Minibinder substitutions against a DUF2141 domain-containing protein

The binder covered a surface made mostly of loops, with exposed hydrophobic side chains flanked by lysine and arginine, on a DUF2141 domain-containing protein from Pseudomonadota. All structures and binding effects described here were computed, and none was measured.

Target sequence: MSPCFSWKFSLAAGVLALLTPWVAAQPGGALDIMVAPVHSAQGAVRLSLYRDAATFRKEAQAVRVIELPAQQGALQFHVEGLEPGRYAVMVYHDENANQKLDLRFGMFPTEGYGLSQNPKVIGPPKFEDSAFEVKREGTQPLRIEMRY

Starting binder, 88 residues: QSLLGISDEELQRLVNEFIDEDEEGKERLMERKKEKLDRIYAAAFERYGFYGNAEDEEEERREGREELDELLREEPEEFLRLIRELNQ

In silico complex, binder last:
Amino acid sequence: MSPCFSWKFSLAAGVLALLTPWVAAQPGGALDIMVAPVHSAQGAVRLSLYRDAATFRKEAQAVRVIELPAQQGALQFHVEGLEPGRYAVMVYHDENANQKLDLRFGMFPTEGYGLSQNPKVIGPPKFEDSAFEVKREGTQPLRIEMRY
Amino acid sequence: QSLLGISDEELQRLVNEFIDEDEEGKERLMERKKEKLDRIYAAAFERYGFYGNAEDEEEERREGREELDELLREEPEEFLRLIRELNQ
């Protein structure tokens, strides 16, 4: 799907609608995601968005990855241009800036992390436990609880 | 029940062998016990593995195994406490 972005080059000379034969509807789903509590301002908070179980937590295949400088308390993320459907979010506090959620023994996160829908997690996080619907239009609020 | 497939008594005996050994003995013991440890670790990873955001889940498991082996060698009583908790 090829949305039209910055269509800004027009003379102020009349009705331009006749010069654009057809504009496809752009996806209009959006998310306002509050992540809290963030325990320190060290490093960054890295959020990734996924569309299905096959890609869940494989960051190279995420729909979006957004990184913000960490701040103590709460961080707000905004995502736009989403097609309707199911999504899941993973977020972690990358305190040492290695772009990886560090684990001890392959089992225990050693950095703060959060998942949409705030599931109780034992073992590998599952897409289905974090999944939520994005609507065709509008902004959906999410709150993700960071766990340290 | 024993979620990792090892009785508490067998786990205690395993760890006691490591406590009683010097560094060279621990190395030999680690090799001798490798199959038993691999089974314990596989059961733990199946039930509790998190895998972070890495593209290669096998690499995460390999690193986790190395950390558990090091814990057993260096702090066998802490290894016992951890595995006992996971085994419940």
């Amino acid at each position: 799907m090829s949305p039209c972005f910055s269509w800004k080059f027009s003379l102020a000379a009349g009705v331009l609608a006749l010069l654009t034969p057809w504009v496809a509807a752009q996806p209009g789903g959006a998310l306002d995601i509050m992540v809290a509590p963030v325990h320190s301002a060290q490093g960054a908070v890295r959020l990734s968005l996924y569309r299905d179980a096959a890609t869940f937590r494989k960051e190279a295949q995420a729909v979006r990855v957004i990184e913000l400088p960490a701040q103590q308390g709460a961080l707000q993320f905004h995502v736009e241009g989403l097609e309707p459907g199911r999504y899941a979010v993973m977020v972690y506090h990358d305190e040492n800036a290695n772009q990886k959620l560090d684990l001890r023994f392959g089992m225990f996160p050693t950095e703060g992390y959060g998942l949409s829908q705030n599931p109780k997690v034992i073992g590998p996080p599952k897409f289905e436990d974090s999944a939520f619907e994005v609507k065709r239009e509008g902004t959906q609020p999410l709150r993700i609880e960071m766990r340290y | 029940q024993s979620l990792l497939g090892i009785s508490d008594e067998e786990l205690q005996r395993l760890v006691n062998e490591f406590i009683d050994e010097d560094e060279e003995g621990k190395e030999r013991l680690m090799e001798r016990k490798k199959e038993k440890l691999d089974r314990i670790y596989a059961a733990a990873f199946e039930r509790y593995g998190f895998y972070g955001n890495a593209e290669d889940e096998e690499e995460e498991r390999r690193e986790g195994r190395e950390e558990l082996d090091e814990l057993l060698r260096e702090e066998p009583e802490e290894f016992l406490r951890l595995i006992r908790e996971l085994n419940q």

The binder met the target through helices 2, 3 and 4 and the loop between helices 2 and 3. Each trial was built on and compared with the reference, the best design up to that point. Substitutions are always in the binder.

Trial 1. E63D shortened a helix 3 glutamate that formed a salt bridge with target K100. Computationally, the variant bound comparably to the reference and was not kept. D63 made no steady contact, which suggests that this bridge contributed little.

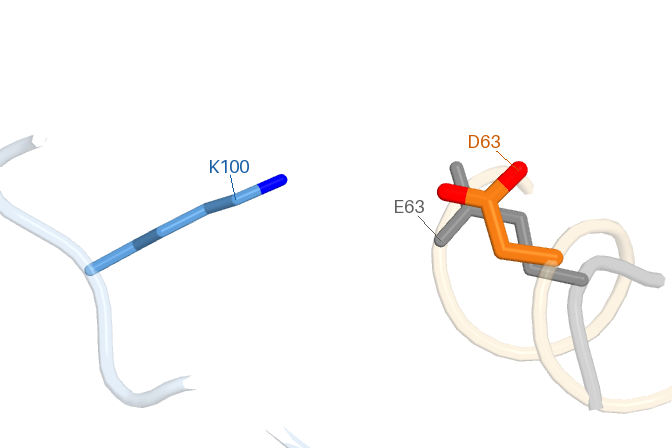
E63D near target K100, with the old side chain gray, the new one orange and target residues blue. Dashes in these pictures mark polar contacts in a single prediction; the text follows the consensus of the predictions, so the two can differ.

Trial 2. N53R+L71M changed a loop asparagine, hydrogen-bonded to target Y92 and the L101 backbone, and a helix 3 leucine lying against target F105. In silico this looked like a wash, and the reference stood. R53 formed a salt bridge with target E59 but approached the like charge of target R46, effects that may have cancelled. M71 still touched F105.

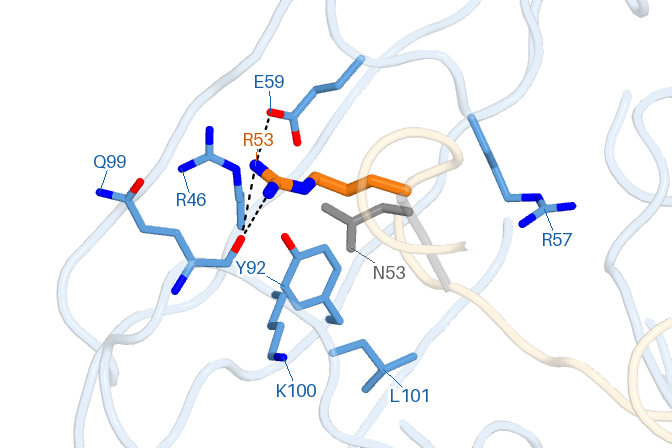
N53R with target R46, E59, Y92, Q99 and L101.

Trial 3. F50E replaced a loop phenylalanine nestled among target L101, L103, M107, P109, Y113, V121 and P125. It yielded a much looser predicted binder and was dropped. E50 kept a backbone hydrogen bond to target R57, but its only packing partner was target P124. A carboxylate is costly to bury and probably could not replace the ring in this hydrophobic pocket.

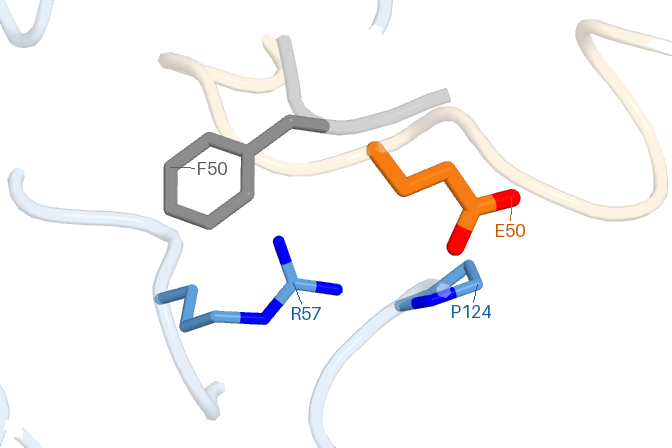
F50E with target R57 and P124, the old binder laid onto the new pose.

Trial 4. G49E+Y51F altered a loop glycine that grazed target G106, M107, G123 and P124, and a loop tyrosine resting on target P124. Binding dropped, per the model, and the pair was discarded. E49 gained nothing, and F51 left P124. Either the loss of glycine's backbone freedom or that of the tyrosine hydroxyl could have been responsible.

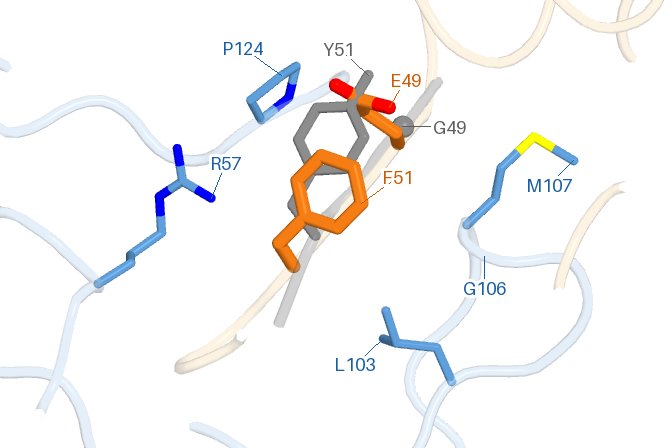
G49E+Y51F with target R57, L103, G106, M107 and P124.

Trial 5. Y51V+E60K removed the tyrosine on target P124 and reversed the charge of a helix 3 glutamate paired with target K100. The modelled interface was far less stable, so the reference stayed. V51 lay against target R57 and K58. K60 formed a salt bridge with target D102 but sat against K100, which also lost its bridge to binder E63. Charge repulsion and the missing ring may both have mattered.

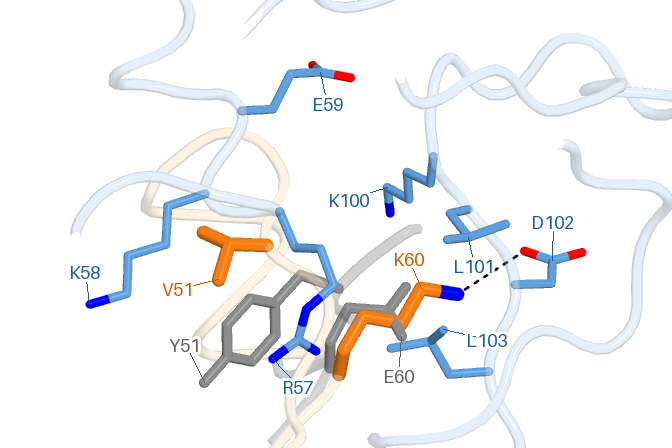
Y51V+E60K with target R57, K58, K100 and D102, the old binder laid onto the new pose.

Trial 6. Y48K replaced a helix 2 tyrosine that covered target M107 and I122. Predicted binding got worse, and the substitution was not kept. K48 reached M107 but not I122. A flexible, charged chain is probably a poorer cover for this nonpolar patch than a broad ring.

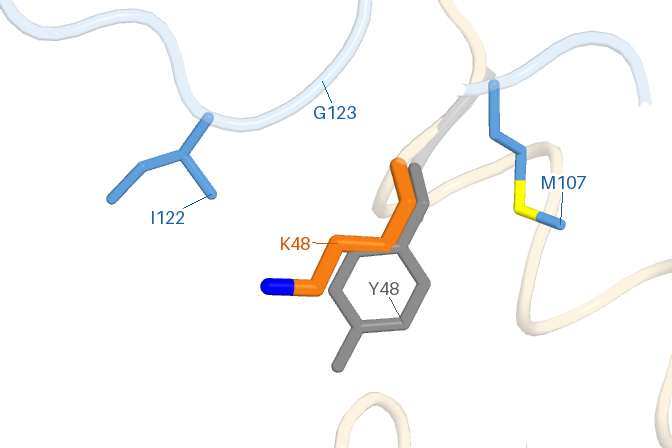
Y48K with target M107, I122 and G123.

Trial 7. N53Q lengthened the asparagine bonded to target Y92 and the L101 backbone. The variant was computed to bind about as well as the reference, which stayed in place. Q53 had no lasting contact, so the asparagine's hydrogen bonds appeared dispensable.

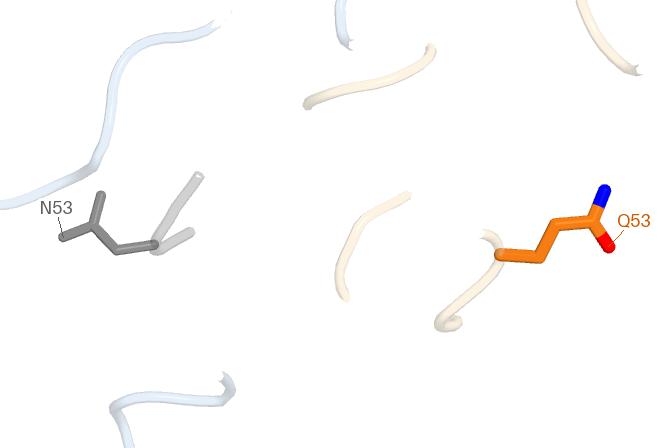
N53Q, the old binder laid onto the new pose, with no target residue close enough to draw.

Trial 8. F45V shrank a helix 2 side chain touching target M107. The prediction showed little difference, and the reference was unchanged. V45 still reached M107, and binder A44 joined it there. A smaller hydrophobic residue was apparently enough.

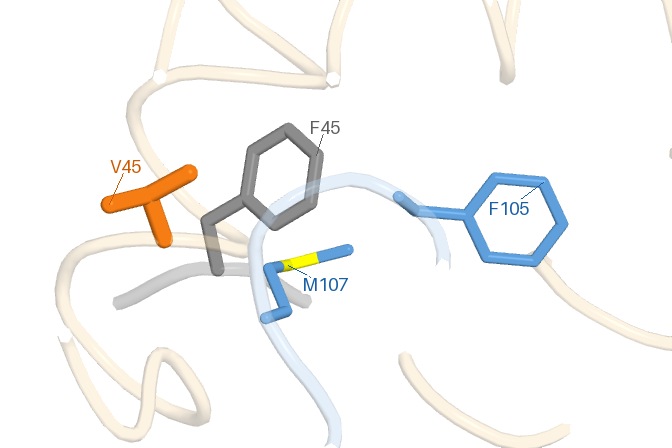
F45V with target F105 and M107.

Trial 9. Y48I+L82S changed the tyrosine over target M107 and I122 and a helix 4 leucine against target F105 and F108. The pair gave a far looser binder in the model and was dropped. I48 only skimmed the surface, S82 kept F105 but lost F108, and the salt bridges to target K100 disappeared. Thinner hydrophobic cover was a likely cause, though neither substitution was isolated.

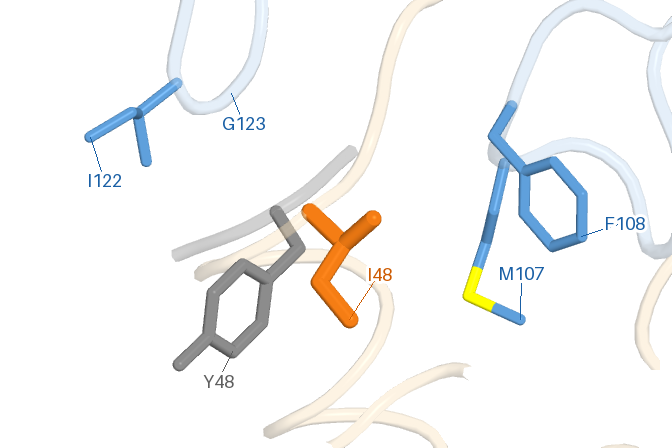
Y48I with target M107, F108, I122 and G123.

Trial 10. Y51T+G64Y replaced the tyrosine on target P124 and a helix 3 glycine at the edge of target F105 and G106. Modelled binding fell, and neither was kept. Y64 settled against F105 and G106, while T51 only brushed target R57. The new ring may have crowded the interface, or simply failed to make up for the one removed.

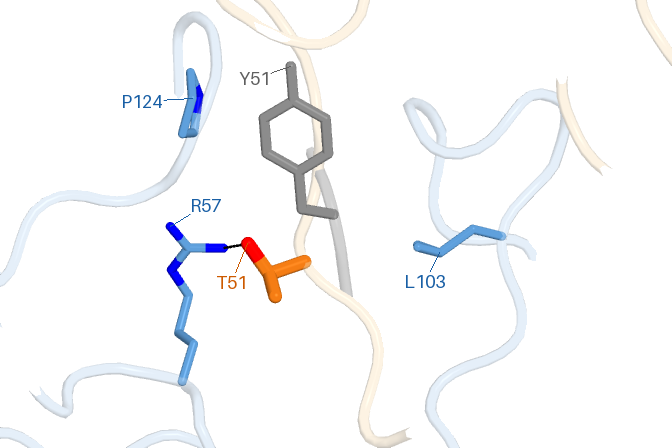
Y51T with target R57, L103 and P124.

Trial 11. E67D shortened a helix 3 glutamate that lay against target F105 and hydrogen-bonded to its backbone. The predicted interface was less stable, so E67 stayed. D67 kept the side-chain contact but lost the hydrogen bond. With the charge unchanged, reach was the likely problem.

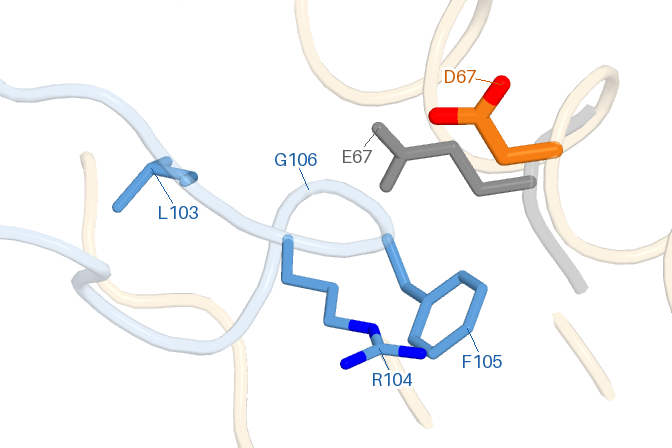
E67D with target L103, R104, F105 and G106.

Trial 12. Y51E+L68M changed the tyrosine on target P124 and a helix 3 leucine against target F105. Binding got worse in the prediction, and the pair was set aside. E51 formed a salt bridge with target K58, and M68 stayed on F105. Every variant lacking Y51 had now scored poorly, suggesting a preference for tyrosine, although each carried a second substitution.

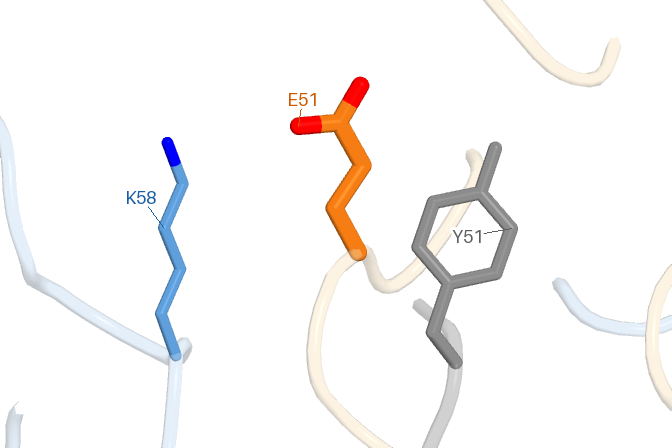
Y51E with target K58, the old binder laid onto the new pose.

Trial 13. G52E+L68M replaced a loop glycine, whose backbone hydrogen-bonded to target R57, and the leucine against target F105. Computationally, the variant bound better than the reference and took its place. E52 made backbone-to-backbone hydrogen bonds with target R57 and E59 and lay against target K58, while M68 remained on F105. Binder Y41 gained a hydrogen bond to the F105 backbone, and binder E60 lost its bridge to target K100. Firmer anchoring of the loop may have helped, but the gain could not be assigned to either substitution alone.

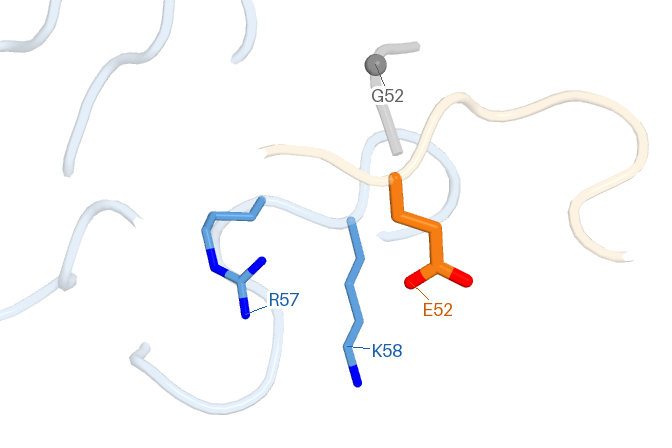
G52E with target R57 and K58, the old binder laid onto the new pose.

Trial 14. E60R replaced a glutamate that now only grazed target L101 and L103. In silico it looked like a large downgrade and was not kept. R60 touched L103 and hydrogen-bonded to the L101 backbone, but binder Y41, G49 and Y51 lost hydrogen bonds to the target. A long, positive side chain near target K100 may have unsettled the fit.

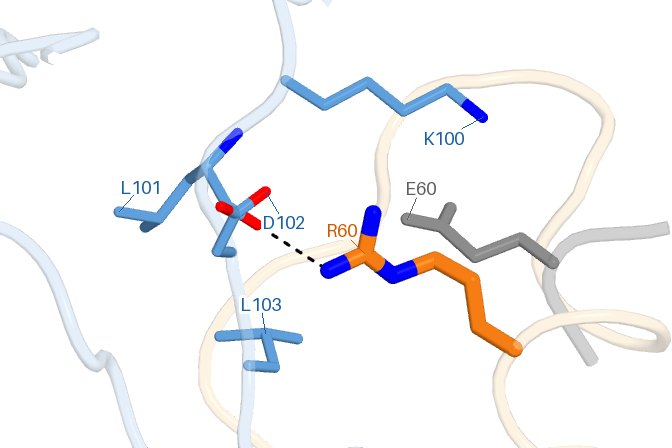
E60R with target K100, L101, D102 and L103.

Trial 15. E67A+M68L removed the glutamate bonded to the target F105 backbone and restored leucine in place of the methionine touching F105. This yielded a much looser predicted binder, and the reference stood. Both new residues touched F105, but the pose shifted and the hydrogen bonds from binder E67 and Y41 were gone. The result agreed with trial 11 on the value of E67, though reverting M68 may also have contributed.

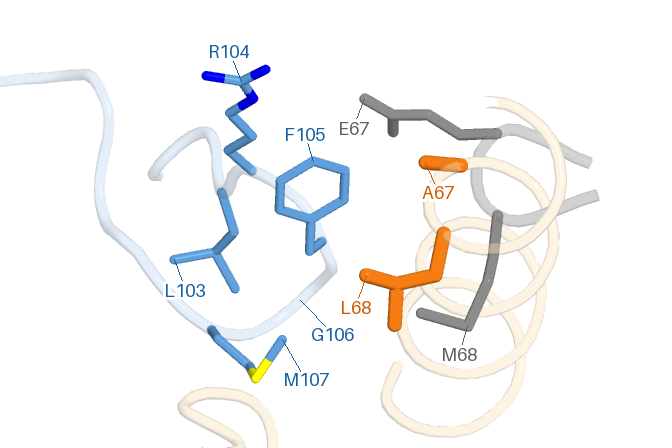
E67A+M68L with target L103, R104, F105, G106 and M107.

Trial 16. A44N+F50P changed a helix 2 alanine against target M107 and the pocket phenylalanine, whose backbone hydrogen-bonded to target R57 and M107. Binding dropped sharply, per the model, and the pair was discarded. No reliable binding arrangement emerged, so new contacts could not be read. Proline lacks both an aromatic ring and a backbone NH, which could explain the loss, but polar N44 may have added to it.

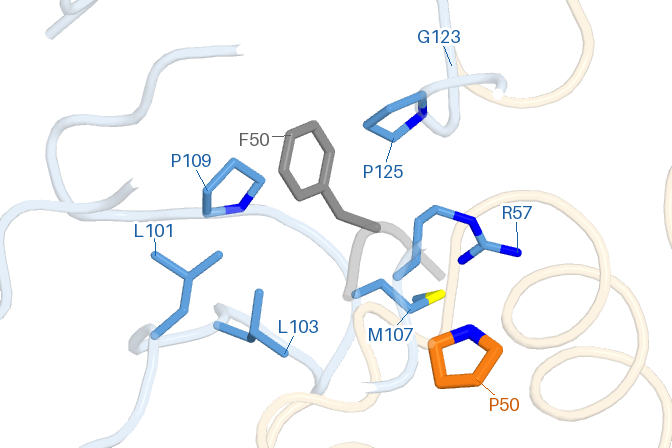
F50P with target R57, L101, L103, M107, P109 and P125, the variant laid onto the earlier design's pose.

Trial 17. E60I put a branched hydrophobic residue in place of the glutamate bordering target L101 and L103. The computed interface was much less stable, and E60 was retained. I60 lay against target L103 and G106, while binder F45 lost target M107 and binder Y48 lost target F108. The contacts did not fully explain so large a loss. Lysine, arginine and isoleucine all removed a negative charge, which may matter beside this basic part of the target even without a salt bridge.

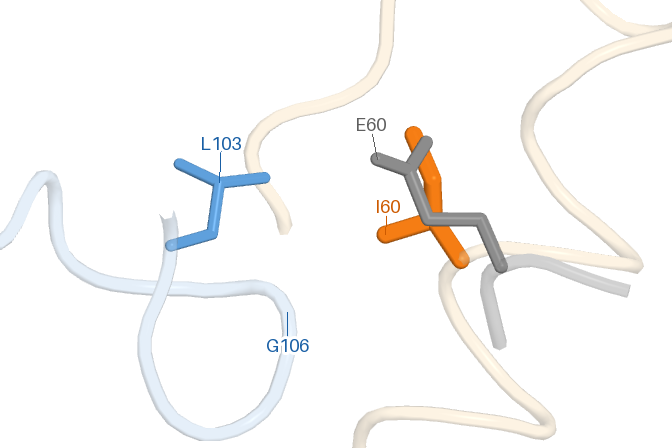
E60I with target L103 and G106, the old binder laid onto the new pose.

Trial 18. F50Q replaced the ring held among target M90, L101, P109, Y113 and P125 with a neutral amide. Predicted binding got far worse, and the substitution was dropped. Q50 made only glancing contacts. Since an uncharged polar residue also fared badly, the pocket seemed to need the ring's nonpolar bulk.

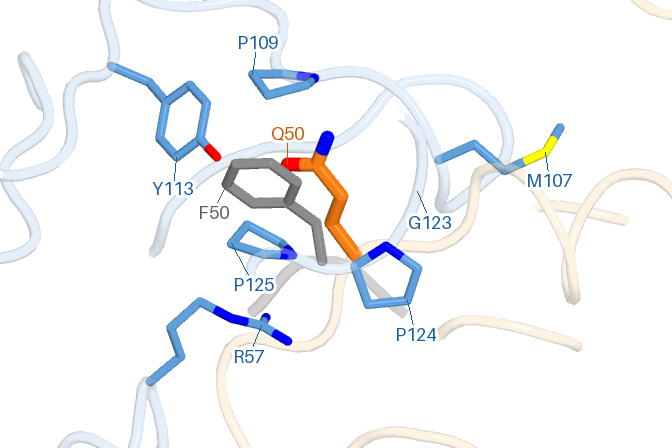
F50Q with target R57, M107, P109, Y113, P124 and P125.

Trial 19. E52I replaced the loop glutamate that lay against target K58 and made backbone hydrogen bonds with target R57 and E59. Computationally, the variant bound better than the reference and replaced it. The pose shifted, and I52 nestled against target M90, Y92 and L101. Binder Y48 regained target M107 and I122, and binder F50 regained target V121. Burying more nonpolar surface beside the F50 pocket probably outweighed the hydrogen bonds given up.

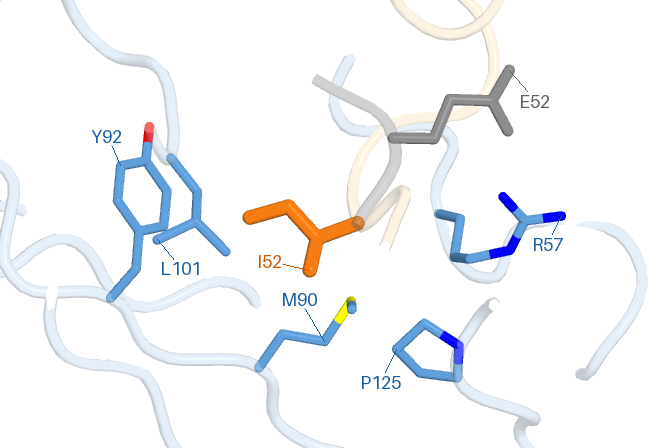
E52I with target R57, M90, Y92, L101 and P125, the old binder laid onto the new pose.

The best design overall was that of trial 19, which differed from the start by G52I+L68M. It was predicted to bind far better than the starting binder, with a confidently modelled interface.

Final binder: QSLLGISDEELQRLVNEFIDEDEEGKERLMERKKEKLDRIYAAAFERYGFYINAEDEEEERREGREEMDELLREEPEEFLRLIRELNQ

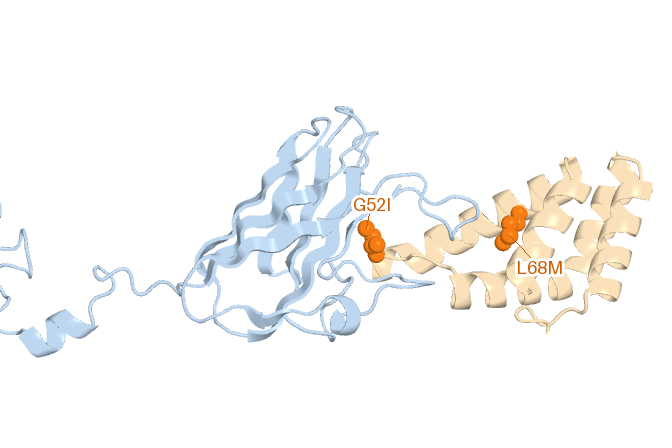
The whole final complex, with the target pale blue, the binder pale orange and side chains that differ from the start as orange spheres.

The predictions favored a hydrophobic center supplied by the binder's loop: phenylalanine at 50, in the pocket of target L101, P109, Y113, V121 and P125, and isoleucine at 52, against target M90, Y92 and L101. Tyrosine was preferred at 48, over target M107, F108 and I122, and less certainly at 51. Nonpolar side chains at binder 44, 45, 68, 71, 82 and 86 covered target F105, M107 and F108. Glutamate was favored at 67, where it could reach the F105 backbone, and at 60. Binder positions 45, 53 and 63 tolerated the substitutions tried.

The predictions argued against polar residues at 50, lysine at 48, a shorter side chain at 67, and basic or hydrophobic replacements at 60. New salt bridges never came with a predicted gain, so the modelled target mainly rewarded nonpolar surface fitted into its pocket and around its exposed hydrophobic loop.